Interviewer: The target is the putative N-acetyltransferase YhbS from Alphaproteobacteria.

Its sequence: MHDISISSATNDDASSLAAIRVVAMRPSLEAVGRFDPDRARKRFLETYDPRDTQIVRDGEDLVGFYVVRIRPDHLYLDHVYIHPTHQGRGLGRNIVWSVQDQAREMALPLRLLALRGSPANDFYLSCGFVLEKSDDLDNYYTWQP

The starting minibinder: MPDLEKMTLEELVRLFGYLTRLVRAGKATKEDREMRAKAFRLIYEMNRKYGSLMGWSSKKYFQ

Predicted structure:
Amino acid sequence: MHDISISSATNDDASSLAAIRVVAMRPSLEAVGRFDPDRARKRFLETYDPRDTQIVRDGEDLVGFYVVRIRPDHLYLDHVYIHPTHQGRGLGRNIVWSVQDQAREMALPLRLLALRGSPANDFYLSCGFVLEKSDDLDNYYTWQP
Amino acid sequence: MPDLEKMTLEELVRLFGYLTRLVRAGKATKEDREMRAKAFRLIYEMNRKYGSLMGWSSKKYFQ
Repeated sequence: MHDISISSATNDDASSLAAIRVVAMRPSLEAVGRFDPDRARKRFLETYDPRDTQIVRDGEDLVGFYVVRIRPDHLYLDHVYIHPTHQGRGLGRNIVWSVQDQAREMALPLRLLALRGSPANDFYLSCGFVLEKSDDLDNYYTWQP
Repeated sequence: MPDLEKMTLEELVRLFGYLTRLVRAGKATKEDREMRAKAFRLIYEMNRKYGSLMGWSSKKYFQ
């Protein structure tokens, strides 16, 4: 990794991040017959808050983003994206470890969803997350500090 | 009650974590729970005002 930086997103980033999210989720959602690009975009934008959203850059290139939502009884990690050029190079684990460290300091559990059948499930299990429940689309994970 | 409004984000997070552990252990007084709620409000407000720049732990994992 060259020059990795983290910065807060802005309102101007909303459209580009939504588009990235829709493209990233397409294969997984198509596999379960649930891909609707307008719905996926709308769902991302309905909860978009740039103050919760961190952009990861390598130099000037966006190579990832993620959302951390702070609640009194838990932290929630959402919309983790890593550009293919940086997948398998530890960036995702570094993101998760940084959020787990925040959760540990706040003494709060960390929660997230992973689409059923996606490779994210094995990744989060390897990070010490525990499956709490499932619905027809998602597995619900919790990490206790 | 300590003056939480003079504390840094790092101090508030450590205080909040300590108080959360007291609550989980069943050892928190009413005053502890009130201080925890105030600490959370201040952490949340700082996160809303400054965003990811308060992500002190992120620098440790991305340097």

Nothing here is measured; all structures and effects on binding are computed predictions.

Take F to M at binder position 40, in helix 2, where the ring rests against target I70, R71 and P72. Is this variant a stronger or weaker binder than the start?

Designer: Much weaker, by prediction. The model cannot place it reliably on the target. A flexible methionine probably cannot replace the ring's broad, flat surface.

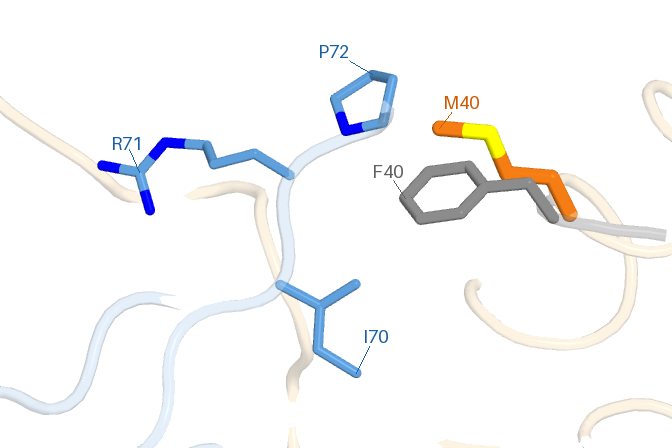
F to M at position 40 beside target I70, R71 and P72, with the old side chain gray, the new one orange and target residues blue. The close-ups each come from a single predicted structure, whose polar contacts are dashed; the text counts only contacts that most of the models share.

Interviewer: The binder's loop residue Y50 has no consistent target contact. Is binding preserved, improved or reduced following Y to D at position 50?

Designer: Greatly improved in the prediction, so this becomes the running best. D50 has no steady partner either. Elsewhere, binder R24 gains a hydrogen bond to target Q144, binder L53 and S57 meet target Q102, and binder I43 leaves target M106. The benefit may be indirect, through how the loop positions helix 3.

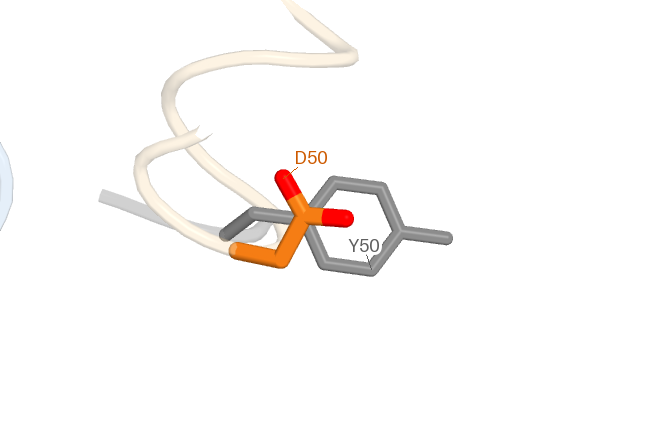
Y to D at position 50, with no target residue near enough to draw.

Interviewer: Binder V13, in helix 1, leans on target E105. Does V to I at position 13 improve binding, or is it a liability?

Designer: It's a predicted liability. Isoleucine still touches E105, but binder S57 loses target Q102. The extra bulk may shift how the binder sits.

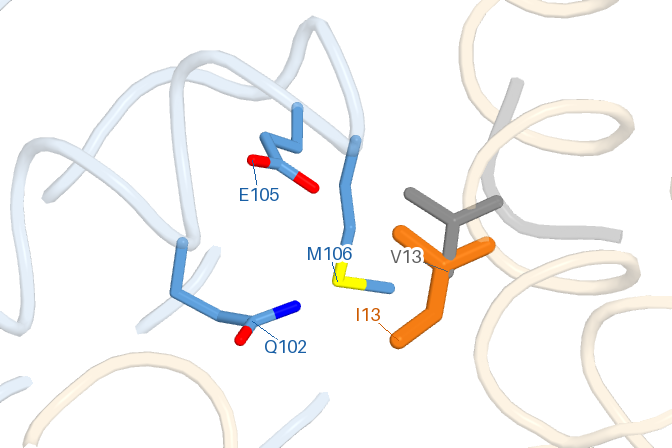
V to I at position 13, with target Q102, E105 and M106.

Interviewer: Binder F16, also in helix 1, lies against target M106 and L108. What is your best estimate: does F to Y at position 16 strengthen, weaken or preserve binding?

Designer: Weakens, by this estimate. Tyrosine keeps those contacts and hydrogen-bonds to the backbone of target P72, while binder R24 loses target Q144. The new bond may not repay the cost of taking a hydroxyl out of water.

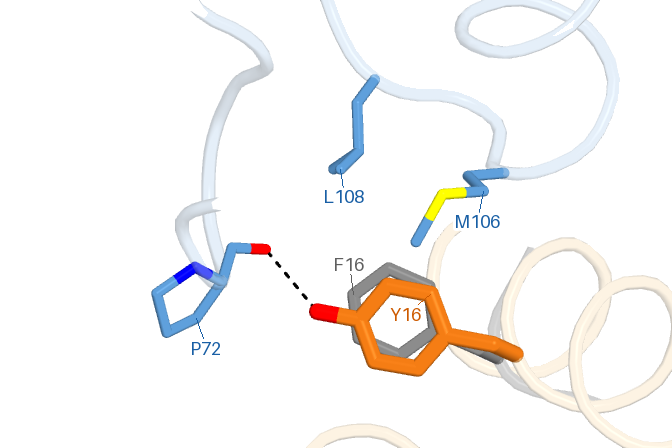
F to Y at position 16, with target P72, M106 and L108.

Interviewer: In helix 2, binder R36 hydrogen-bonds to the backbone of target P72. Does R to F at position 36 improve binding?

Designer: No, predicted binding is far worse, and no dependable complex emerges. Phenylalanine cannot donate that hydrogen bond, which is a likely cause.

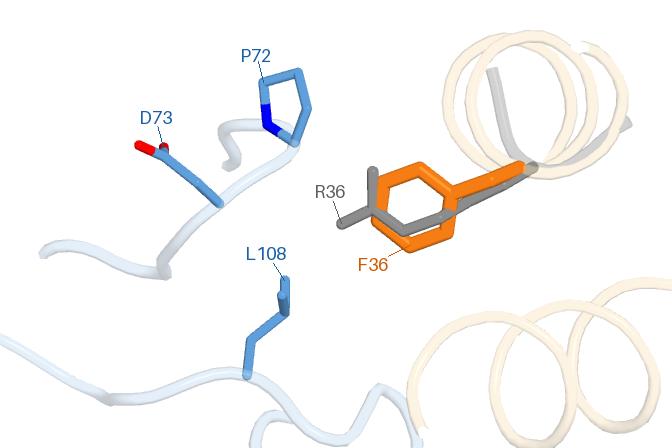
R to F at position 36, overlaid on the earlier design's pose, with target P72, D73 and L108.

Interviewer: Binder R24, in helix 1, hydrogen-bonds to the target's Q144 and A107 backbone; binder S57, in helix 3, touches target Q102. With R to F at position 24 and S to H at position 57, is the variant stronger or weaker than the running best?

Designer: Much weaker, the model predicts, with no clear binding arrangement. Losing arginine's hydrogen bonds or crowding Q102 could each hurt, but the effects cannot be separated.

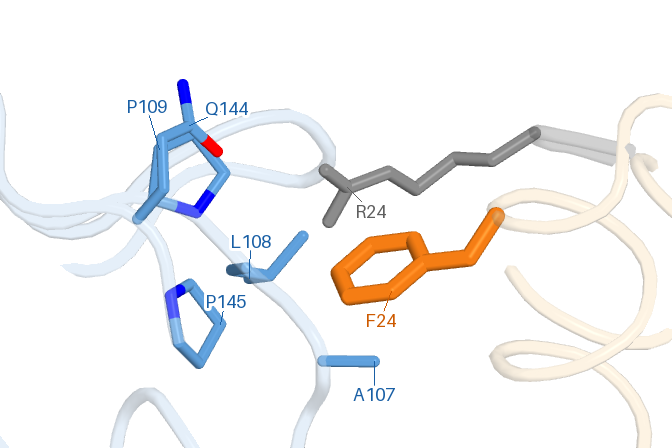
R to F at position 24, overlaid on the earlier design's pose, with target A107, L108, P109 and Q144.

Interviewer: Binder R48, in helix 2, forms salt bridges with target D49 and D52 and lies along target R51. Is binding preserved, improved or reduced following R to E at position 48?

Designer: Sharply reduced, as computed. Glutamate pairs with R51 but gives up the acidic partners, which probably repel it. Binder D50 and S58 gain contacts with target S8 and I6 respectively, while binder Y61 loses target N94 and its hydrogen bond to target D101.

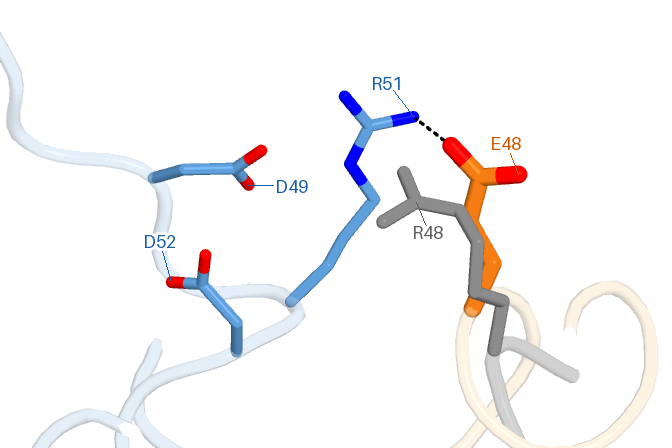
R to E at position 48, with target D49, R51 and D52.

Interviewer: Binder K60, in helix 3, makes a salt bridge with target D101. Does K to T at position 60 help, or is it a liability?

Designer: A liability, by prediction. Threonine finds no steady partner, although binder I43 regains target M106. Losing the charge pair is the likely cost.

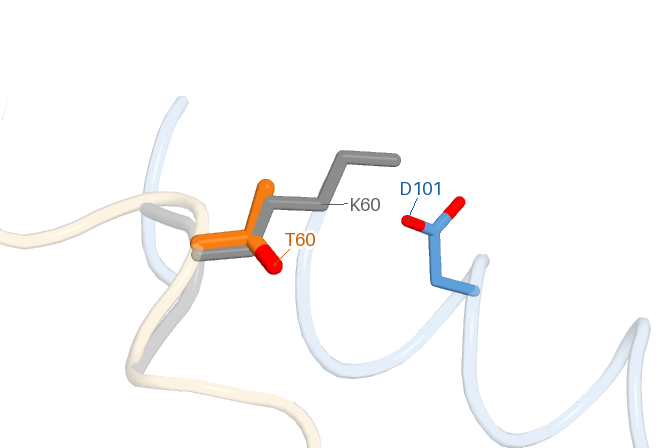
K to T at position 60, with target D101.

Interviewer: Binder G17, in helix 1, just grazes target E105, M106 and A107. Would you estimate that G to R at position 17 strengthens, weakens or preserves binding?

Designer: Weakens it greatly, by this estimate, leaving the binder's placement uncertain. The helix probably passes too close to the target to accommodate arginine.

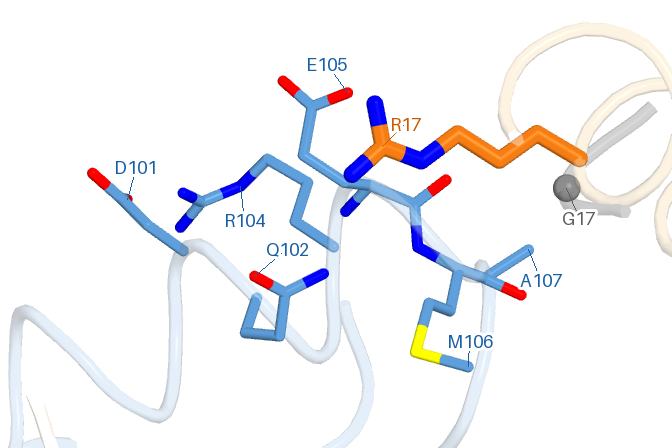
G to R at position 17, overlaid on the earlier design's pose, with target residues including E105, M106 and A107.

Interviewer: Back to binder F16, against target M106 and L108. Does F to K at position 16 improve binding?

Designer: No, it is predicted to make binding far worse. No convincing complex forms, plausibly because a charge replaces the ring on a hydrophobic patch.

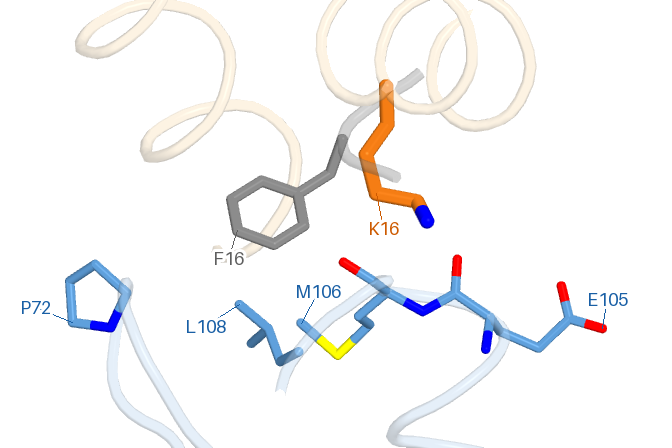
F to K at position 16, overlaid on the earlier design's pose, with target P72, E105, M106 and L108.

Interviewer: Binder F16 covers that patch, while binder F62, in the terminal loop, nestles among target I4, I6, L91, N94 and I95. Do F to S at position 16 and F to Y at position 62 give a stronger or weaker binder?

Designer: A much weaker one in the model, with no trustworthy placement. Serine removes hydrophobic surface and tyrosine brings a hydroxyl to a largely nonpolar site; either could contribute.

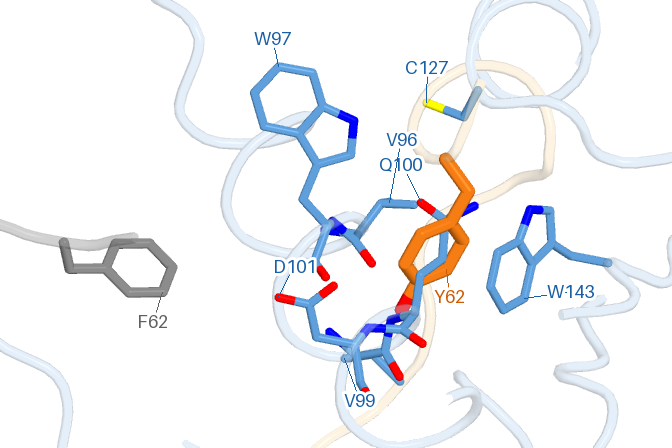
F to Y at position 62, overlaid on the earlier design's pose, with target residues including V96, W97, V99 and Q100.

Interviewer: Is binding preserved, improved or reduced following F to M at position 16, replacing the ring beside target M106 and L108?

Designer: Predicted binding is greatly reduced. Methionine keeps M106 but loses L108. Binder R24 also loses target Q144, though binder I43 and S58 pick up target M106 and I6. Hydrophobicity alone seems insufficient without the ring's shape.

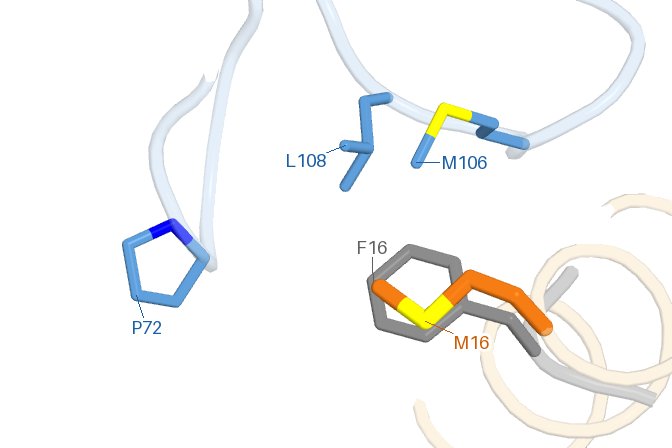
F to M at position 16, with target P72, M106 and L108.

Interviewer: Binder S58, in helix 3, only brushes target I6 and S98. Does S to A at position 58 improve binding, or is it a liability?

Designer: It improves predicted binding and joins D50 in the running best. Alanine settles against I6, and binder R14 gains a salt bridge with target E105. A small, helix-favoring methyl group probably suits isoleucine better than a hydroxyl does.

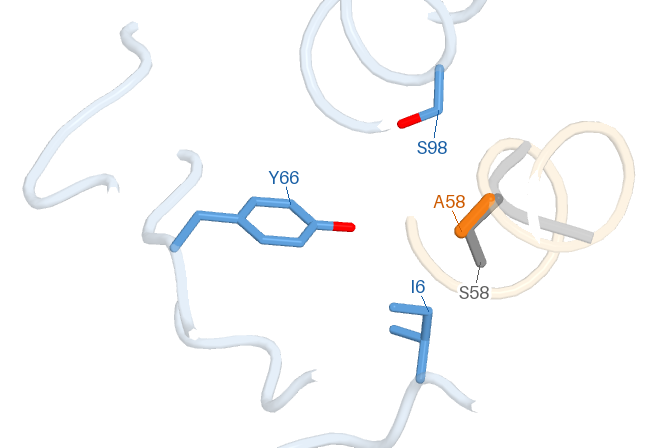
S to A at position 58, with target I6, Y66 and S98.

Interviewer: Binder N47, in helix 2, touches target I70. What is your estimate for N to H at position 47: is binding strengthened, weakened or preserved?

Designer: Weakened, by this estimate. Histidine keeps I70 and adds hydrogen bonds to the target's D52 and R51 backbone. However, binder R14 loses target E105 and binder S57 loses target Q102, so accommodating the ring may disturb the wider fit.

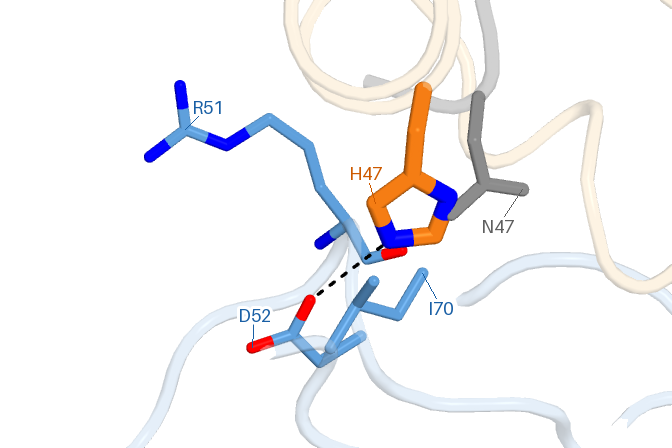
N to H at position 47, with target R51, D52 and I70.

Interviewer: In helix 3, binder A58 meets target I6. Binder Y61 lies across target N94, W97, S98 and D101, hydrogen-bonding to N94 and D101. Does A to Y at position 58, with Y to S at position 61, improve binding?

Designer: No, modelled binding is far worse. Binder Y58 touches I6 and S98, while S61 keeps only S98 and the D101 bond. Binder K60 replaces R14 as target E105's partner, and binder R24 and F62 lose target Q144 and I4. The missing ring or the added bulk could be responsible.

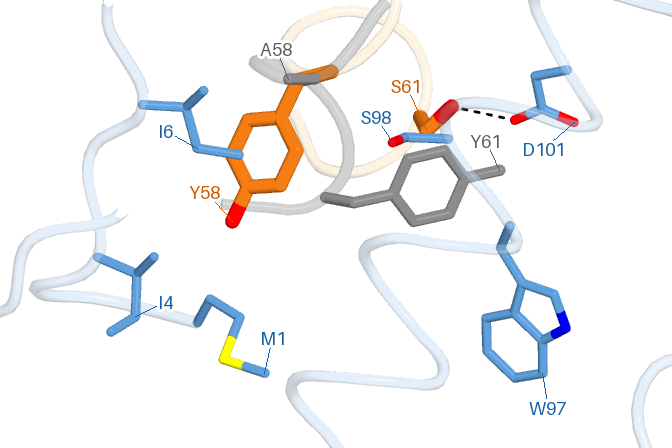
A to Y at position 58 and Y to S at position 61, with the old binder overlaid on the new pose, near target I4, I6, W97, S98 and D101.

Interviewer: Binder R48 now pairs with target D49 and lies against the like-charged target R51. Is the variant with R to I at position 48 stronger or weaker than the running best?

Designer: Much weaker, by prediction. Isoleucine keeps the R51 contact without the repulsion, but loses the salt bridge. As with glutamate, the missing positive charge near D49 seems decisive.

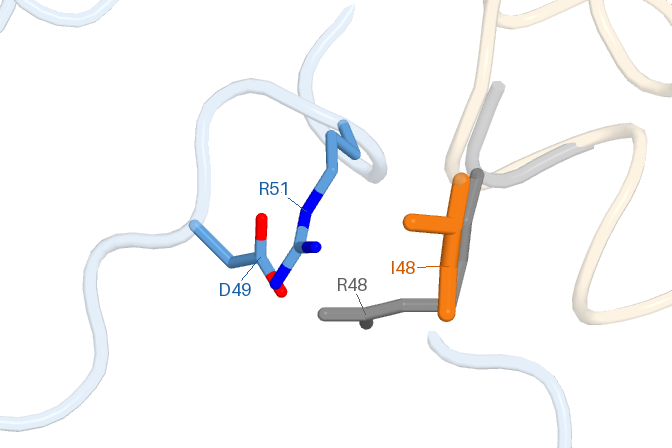
R to I at position 48, with target D49 and R51.

Interviewer: In helix 3, binder G55 has no regular partner, and binder W56 only skims target Q102. Is binding preserved, improved or reduced following G to Q at position 55 and W to L at position 56?

Designer: Improved in the prediction, and both enter the running best. Binder Q55 hydrogen-bonds to target Q54, while L56 still skims Q102. Binder S57 gains a bond to the target's S98 backbone, and binder R14 loses target E105. The new bonds or a steadier helix may help, but neither change can take sole credit.

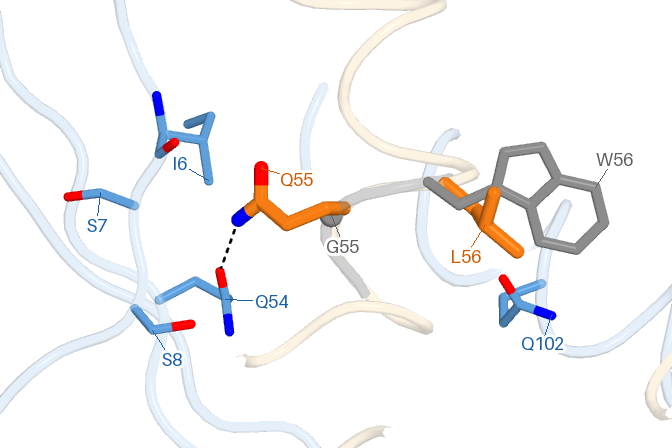
G to Q at position 55 and W to L at position 56, with target I6, S7, S8, Q54 and Q102.

Interviewer: Binder F16 still rests on target M106 and L108. Does F to S at position 16, on its own, improve binding, or is it a liability?

Designer: It's a large predicted liability. Serine hardly reaches M106 and loses L108, though binder I43 now touches M106. It is probably too small and polar to cover the patch.

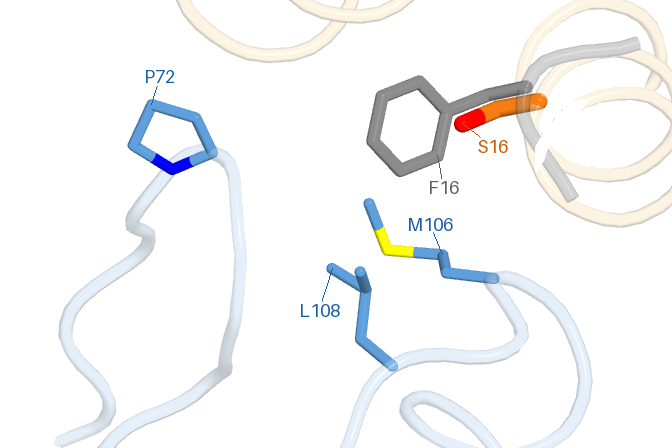
F to S at position 16, with target P72, M106 and L108.

Interviewer: Which design comes out best overall?

Designer: The one carrying D50, Q55, L56 and A58. It is predicted to bind far better than the start, with a confidently modelled interface.

Its sequence: MPDLEKMTLEELVRLFGYLTRLVRAGKATKEDREMRAKAFRLIYEMNRKDGSLMQLSAKKYFQ

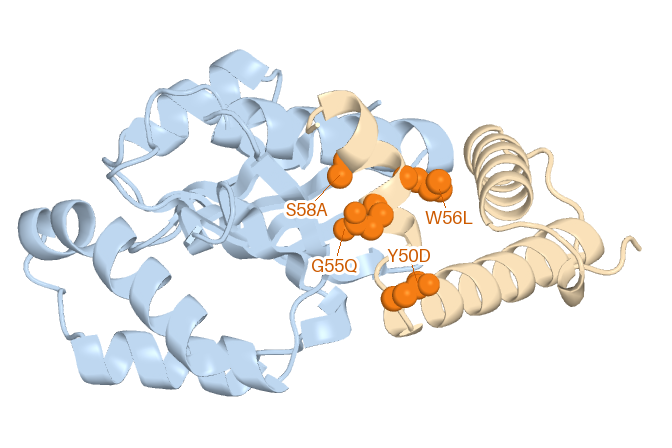
The final complex, with the target pale blue, the binder pale orange and side chains that differ from the start as orange spheres.

Interviewer: What does this target want from a binder?

Designer: The predictions favor phenylalanine at binder position 16, over target M106 and L108, and at 40, against target I70 through P72. They favor arginine at 36 for the target's P72 backbone, and at 48 for its acidic D49 and D52, with lysine retained at 60. Binder R24 supplies hydrogen bonds, and Y61 and F62 provide broad aromatic contact, though none of these is changed alone.

Elsewhere on the binder, they favor compact residues: V13, G17, N47 and A58. They also prefer aspartate at loop position 50, whose backbone bonds to target S8 in the final complex, and Q55 together with L56.

They argue against replacing the rings at 16 and 40, removing the positive side chains at 36, 48 and 60, or crowding position 17. An added hydrogen bond or salt bridge is no guarantee of better predicted binding when existing contacts are lost along with it.